# Replacements in a minibinder against an LTXXQ motif family protein

The target was an LTXXQ motif family protein from Flavobacteriaceae, or possibly one domain of it.

Target sequence: MKKLLLLVLFIGVAAGAQENKHEKIKALKRAHITEVLALSTAEAEKFWPVYKVYEDKMDVMRRSERKELGVFKRDSLESLTDAEANTLIDKLLEIKSKELEYRRELILELRKVISPKKVLKLKKAEEEFKRELLKQYRNRKGKE

Starting binder sequence: LREGIEILEFVLELAEDDPDGMAEIVEEQIEWAREKIEEGLDDDEELEEYVTSTAFDLLDLYV

Binding was never measured, and every structure and outcome described here is a computed prediction.

## L61V+Y62R

Both replacements lay at the end of helix 3 of the starting binder, the first parent. Leu61 rested against target Glu65 and Arg66, with a backbone hydrogen bond to the latter, and Tyr62 also lay against Arg66.

Predicted binding was much weaker. The binder shifted, bringing Val61 against target Arg62 and Arg63. Its new arginine made a backbone hydrogen bond to target His22 but sat near the positive charge of Arg63. Repulsion and lost packing around Arg66 may both have contributed.

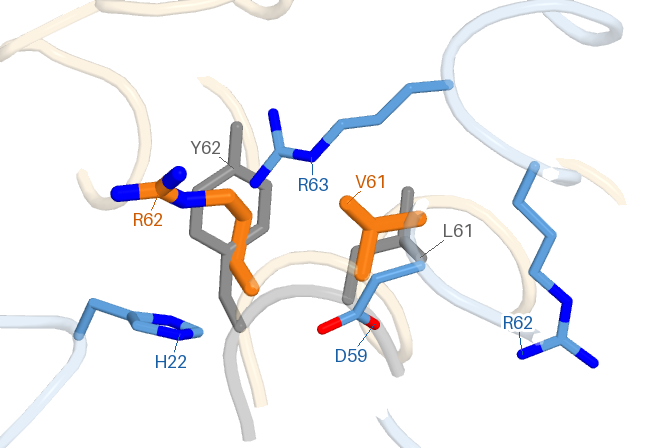
L61V+Y62R with the parent laid onto the new pose, showing old side chains in gray, new ones in orange, and target His22, Asp59, Arg62 and Arg63 in blue. Each close-up shows one of several predicted models, with close polar atoms joined by dashes; a bond that most other predictions lack is treated as absent in the text.

## E6I+L41A

Glu6, in binder helix 1, lay against target Arg138 and formed a salt bridge with it. The loop residue Leu41 had no lasting contact with the target.

The pair was predicted to be tolerated, with no clear gain, and the parent was kept. Ile6 touched target Tyr137 and Arg138, binder Glu9 also reached Tyr137, and Ala41 stayed out of the interface. The added packing may have offset the missing salt bridge.

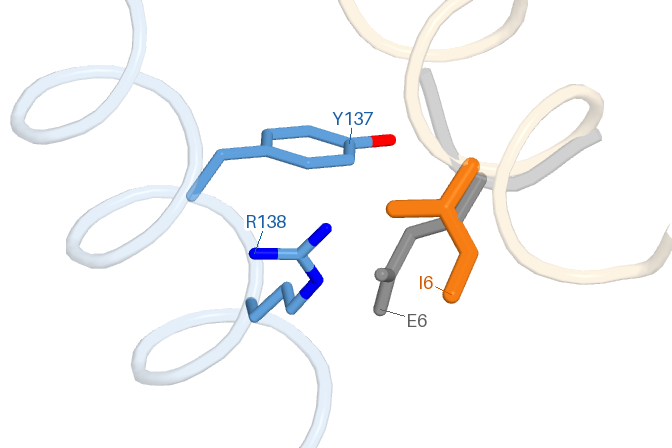
E6I beside target Tyr137 and Arg138.

## M22V+I25M

This variant changed binder helix 2, where Met22 touched target Arg66 and Leu69, and Ile25 touched Gly70 and Lys73.

By the model, it was about as likely to bind as the parent, which stayed in place. Val22 retained only Arg66, while Met25 took over the contact with Leu69 and binder Glu28 settled against Lys73. The helix seemed able to redistribute its packing among hydrophobic side chains at little cost.

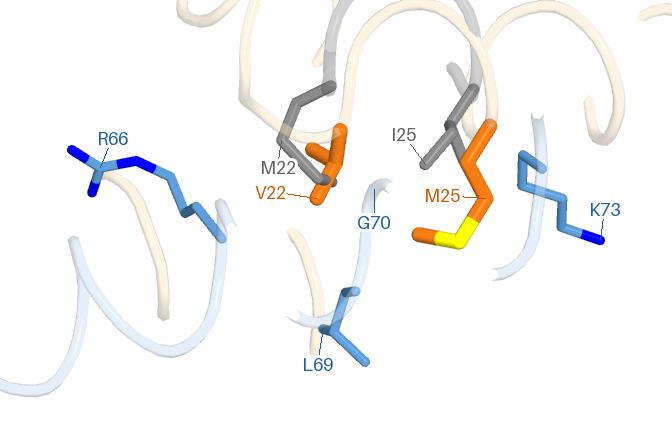
M22V+I25M with target Arg66, Leu69, Gly70 and Lys73.

## F10W+E13I

In binder helix 1, Phe10 sat against target Leu133, Leu134 and Tyr137. Glu13 formed a salt bridge with target Arg140 and a backbone hydrogen bond to Lys21.

These replacements were predicted to be severely damaging. The model could not place the binder reliably, so no new contacts could explain the result. Tryptophan may have been too bulky for the site, and isoleucine could not form the salt bridge, but the two effects were not separated.

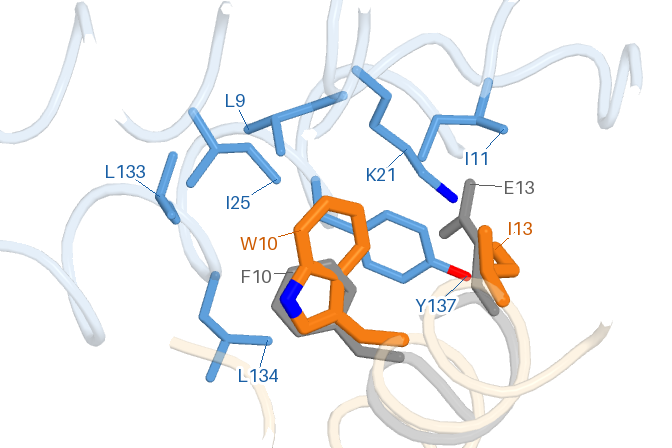
F10W+E13I with target residues including Lys21, Leu133, Leu134 and Tyr137.

## D20S+E28R

Asp20, in the loop before binder helix 2, lay against target Arg66 and paired with its charge. Glu28, within that helix, only grazed target Lys73.

Predicted binding was stronger, and this variant became the parent. Ser20 still touched Arg66. Arg28 stretched along target Lys73 and Arg74 and donated a hydrogen bond to the backbone of Phe72, which binder Ile25 now touched too. Arginine's long chain and its ability to reach a backbone carbonyl plausibly outweighed the nearby positive charges, although the serine may have shared in the gain.

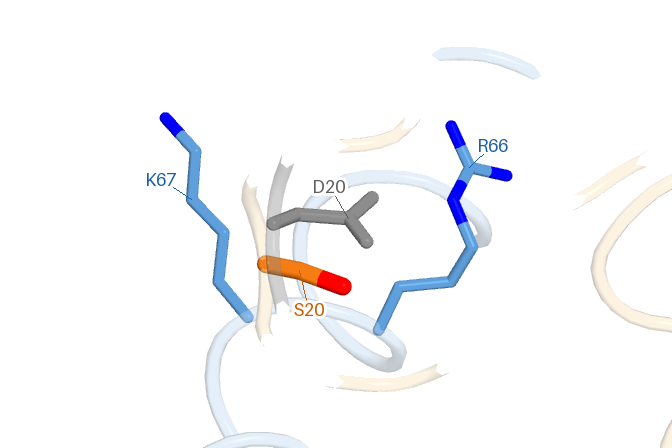
D20S beside target Arg66 and Lys67.

## L59Y+L61D

Two leucines of binder helix 3 were exchanged. Leu59 touched target Lys130, and Leu61 rested on Glu65 and Arg66.

The variant was less likely to bind, by the model. Tyr59 lay against target Lys130 and Leu134 and hydrogen-bonded to their backbone. Asp61 kept the backbone bond to Arg66 but placed a negative charge near Glu65, and binder Arg28 lost its bond to Phe72. Trading hydrophobic packing for repulsion probably cost more than any benefit from the tyrosine.

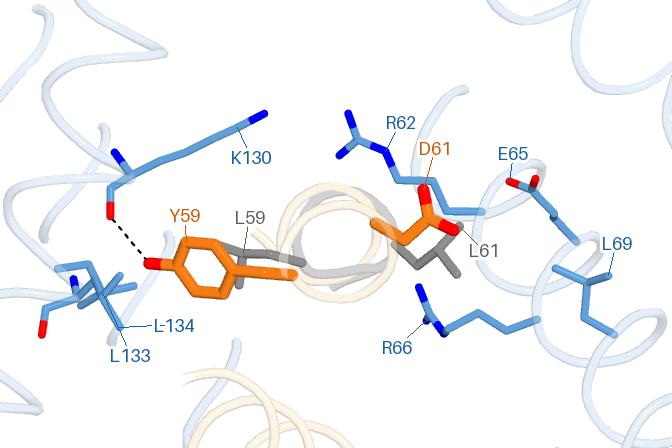
L59Y+L61D with target residues including Glu65, Arg66, Lys130 and Leu134.

## R28Y+D60E

Binder Arg28 engaged the target from Phe72 to Arg74. Asp60, in helix 3, made a salt bridge with target Lys130 and a backbone hydrogen bond to Arg62.

Together the replacements weakened predicted binding. Tyr28 touched only Arg74 and lacked the hydrogen bond to Phe72. Glu60 preserved the aspartate's interactions and added a salt bridge with target Arg62. The contacts therefore pointed to position 28 as the likelier cause, without clearing the longer acid.

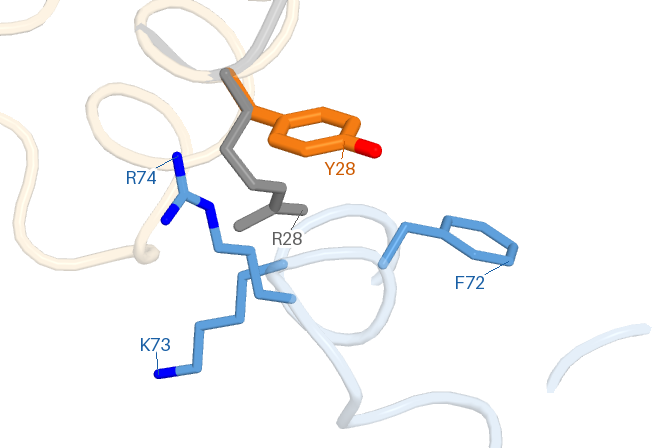
R28Y beside target Phe72, Lys73 and Arg74.

## L14Y+D60L

Leu14, in binder helix 1, made only marginal contact with target Ile25. Binder Asp60 was paired with target Lys130.

By the model, this variant was far less likely to bind. Tyr14 reached target Lys21 and Ile25, while Leu60 kept the backbone bond to Arg62 and lay against Lys130 without balancing its charge. Binder Phe10 also lost touch with Leu134. The missing salt bridge was a plausible cause, though the larger residue at 14 may also have disturbed helix 1.

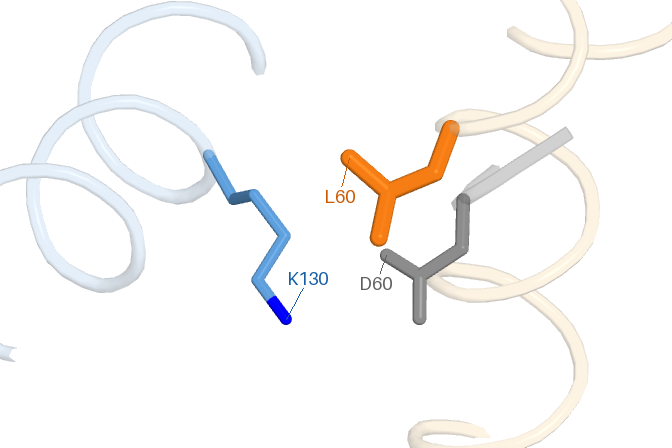
D60L beside target Lys130.

## D17Y+L61R

The binder's loop residue Asp17 touched target Gln18, and Leu61 lay across target Glu65 and Arg66.

Predicted binding fell sharply. Tyr17 still touched Gln18, and Arg61 formed a salt bridge with Glu65, but the leucine's packing was gone. Binder Met22 also lost target Leu69, and binder Ile25 and Arg28 lost Phe72. This suggested that a complementary charge at 61 was a poor substitute for hydrophobic contact with the stems of the target's charged side chains.

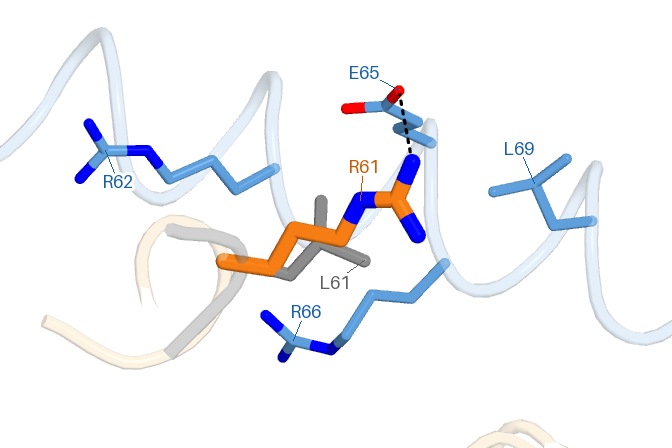
L61R with target Arg62, Glu65, Arg66 and Leu69.

## D60Y+L61A

This variant altered neighbors in binder helix 3: Asp60, the partner of target Lys130, and Leu61, which covered Glu65 and Arg66.

The combination was predicted to be highly damaging. No dependable binding position emerged, leaving no contacts to interpret. Removing the acid and most of the adjacent hydrophobic side chain presumably deprived this end of the helix of its hold.

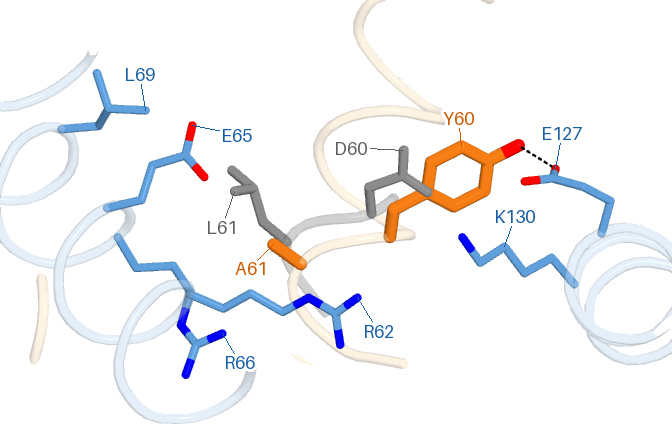
D60Y+L61A with target residues including Arg62, Glu65, Arg66 and Lys130.

## E48N+F56W

Both positions belonged to binder helix 3. Glu48 made no consistent contact with the target, whereas Phe56 touched target Leu134.

The model rated the variant more likely to bind, and it became the parent, carrying D20S+E28R with it. Trp56 spread across target Lys130, Arg131 and Leu134, while binder Leu59 gave up its contact with Lys130. Asn48 remained outside the interface. The larger ring was the likelier source of the gain, since it covered both a leucine and neighboring basic side chains, but it was not tested alone.

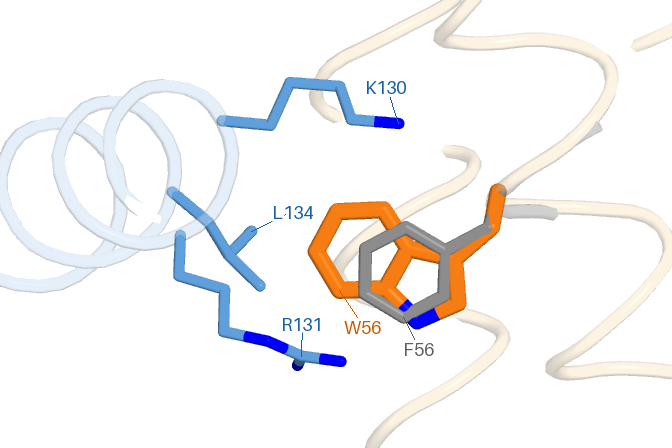
F56W with target Lys130, Arg131 and Leu134.

## D60M+Y62M

Methionine replaced both binder Asp60, which formed the salt bridge with target Lys130, and binder Tyr62, which leaned on target Arg66.

Predicted binding was weaker than the parent's. Met60 touched Lys130 and retained the backbone bond to target Arg62, and Met62 still met Arg66. As with leucine at 60, nonpolar contact apparently did not make up for the charge pair. Losing the aromatic ring at 62 may have added to the cost.

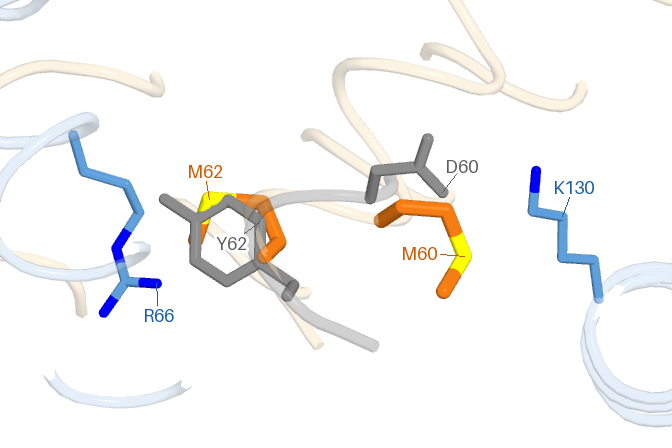
D60M+Y62M with target Arg66 and Lys130.

## E6D+F10L

Two side chains of binder helix 1 were made smaller. Glu6 lay against target Arg138 in a salt bridge, and Phe10 touched Leu133, Leu134 and Tyr137.

The pair was predicted to be advantageous and was carried forward in the new parent. Asp6 kept the salt bridge, and Leu10 kept Leu133 and Tyr137. Elsewhere, binder Glu9 gained a hydrogen bond to target Tyr137, Leu14 met target Lys21, and Leu59 returned to target Lys130. Both new residues touched less than their predecessors, so the benefit may have come from letting their neighbors settle closer.

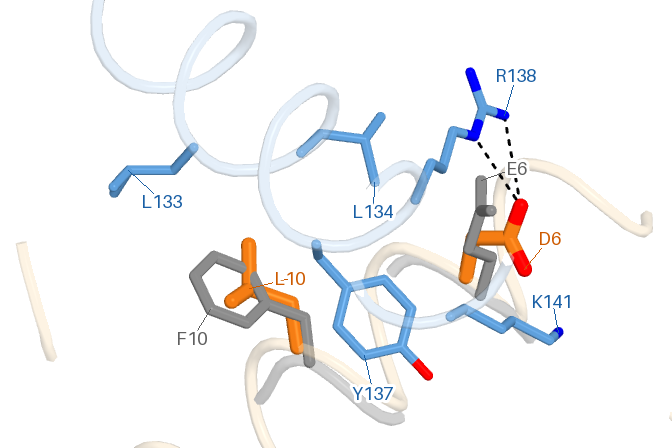
E6D+F10L with target Leu133, Leu134, Tyr137, Arg138 and Lys141.

## D6F+R28D

Binder Asp6 was paired with target Arg138. In this parent, Arg28 lay along target Lys73 and hydrogen-bonded to the backbone of Phe72 and Lys73.

Binding became much less likely, by the model. Phe6 touched target Leu134, Tyr137 and Arg138, but binder Glu9 lost its hydrogen bond, and Asp28 had no stable partner. Because a hydrophobic residue at 6 had been tolerated earlier, the loss of arginine's reach seemed the better explanation, though phenylalanine's bulk could also have mattered.

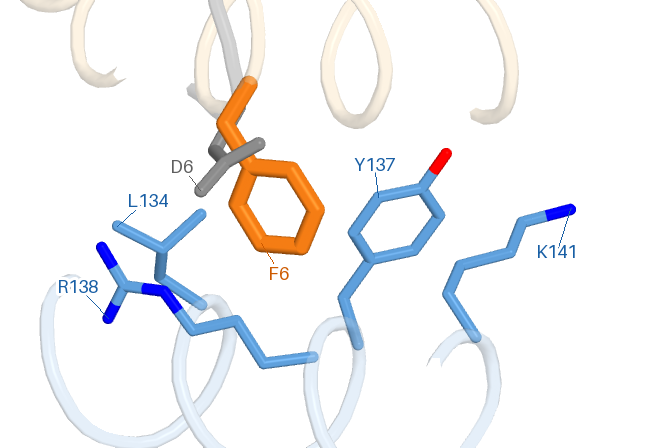
D6F with target Leu134, Tyr137, Arg138 and Lys141.

## E13P+R28L

Binder Glu13 touched target Tyr137, paired with Arg140 and made a backbone hydrogen bond to Lys21. Binder Arg28 held the target backbone at Phe72 and Lys73.

This variant was predicted to be damaging. Pro13 retained only the bond to Lys21, and Leu28 found no lasting contact. Lost polar interactions at both sites probably contributed, and proline may also have strained helix 1.

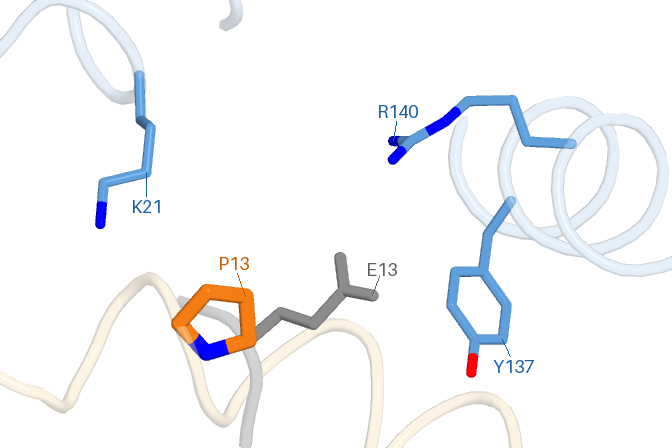
E13P with target Lys21, Tyr137 and Arg140.

## S20Q+Y62Q

Glutamine replaced two binder residues that rested against target Arg66, Ser20 in the loop and Tyr62 in helix 3.

The result was far weaker predicted binding. Gln20 touched target Lys67 instead, and Gln62 only brushed Arg66. Uncovering that arginine at two positions at once was the likely reason, although neither replacement was isolated.

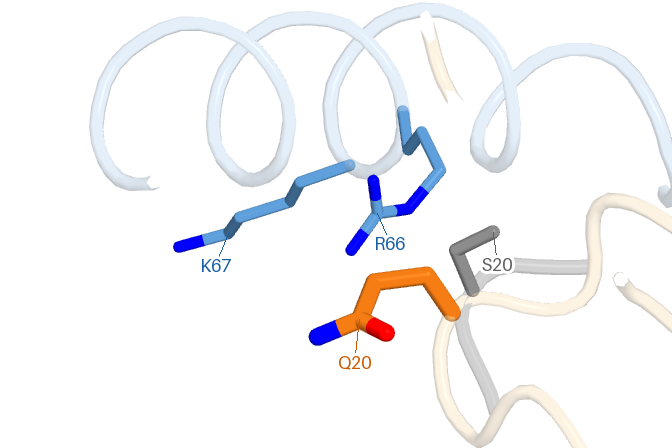
S20Q beside target Arg66 and Lys67.

## E3Q+Y62W

Glu3, near the start of binder helix 1, formed a salt bridge with target Arg131. Binder Tyr62 lay against target Arg66.

Predicted binding was essentially unchanged, and the parent was retained. Gln3 made no persistent contact, while Trp62 stayed on Arg66 and binder Asp18 gained packing there. One aromatic ring apparently could stand in for another, and the salt bridge at position 3 seemed dispensable in this setting.

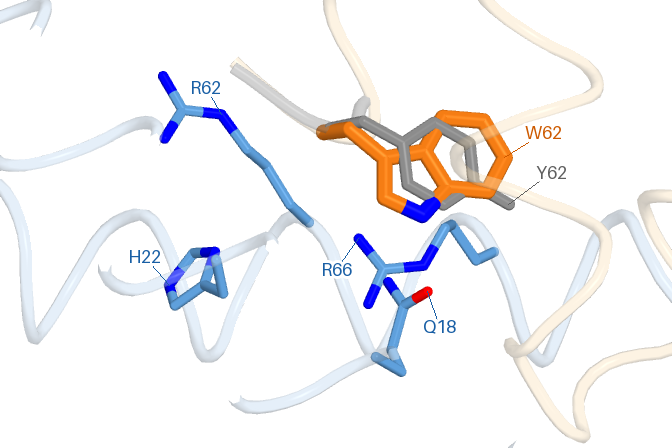
Y62W with target Gln18, His22, Arg62 and Arg66.

## D20S+E28R+E48N+F56W+E6D+F10L

The best design combined these three pairs and was far more likely to bind than the starting binder, by the model.

Final binder sequence: LREGIDILELVLELAEDDPSGMAEIVERQIEWAREKIEEGLDDDEELNEYVTSTAWDLLDLYV

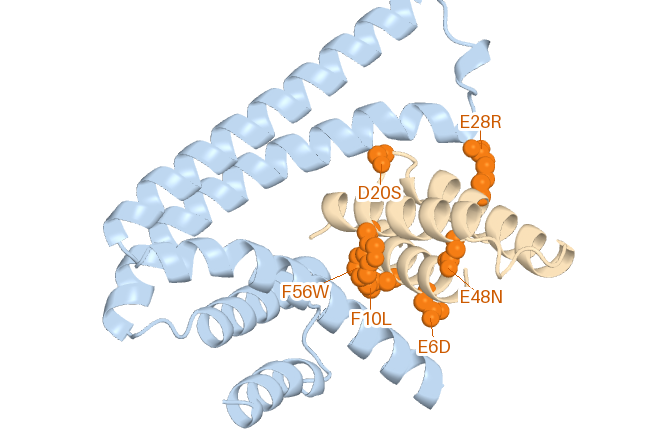
The final complex, with the target in pale blue, the binder in pale orange and side chains that differ from the start as orange spheres.

The predictions favored a binder that combined hydrophobic packing with well-placed acids on a largely basic surface. Along the target stretch from Phe129 to Arg140, they favored binder Ile7 and Leu10 against the target's leucines, a broad aromatic ring at 56, and acids at 6, 13 and 60 facing target Arg138, Arg140 and Lys130, respectively. Position 6 also tolerated isoleucine, whereas every variant without an acid at 60 had weaker predicted binding.

Around target Arg66, the model preferred leucine at binder position 61, an aromatic residue at 62 and a small one at 20. Farther along, it accepted different hydrophobic residues at 22 and 25 and favored arginine at 28, which reached the target backbone at Phe72 and Lys73.

The predictions argued against small or charged residues at 61, giving up Arg28 or Glu13, and extra bulk at 10 or 14. All replacements were made in pairs, so these preferences for single positions remained inferences.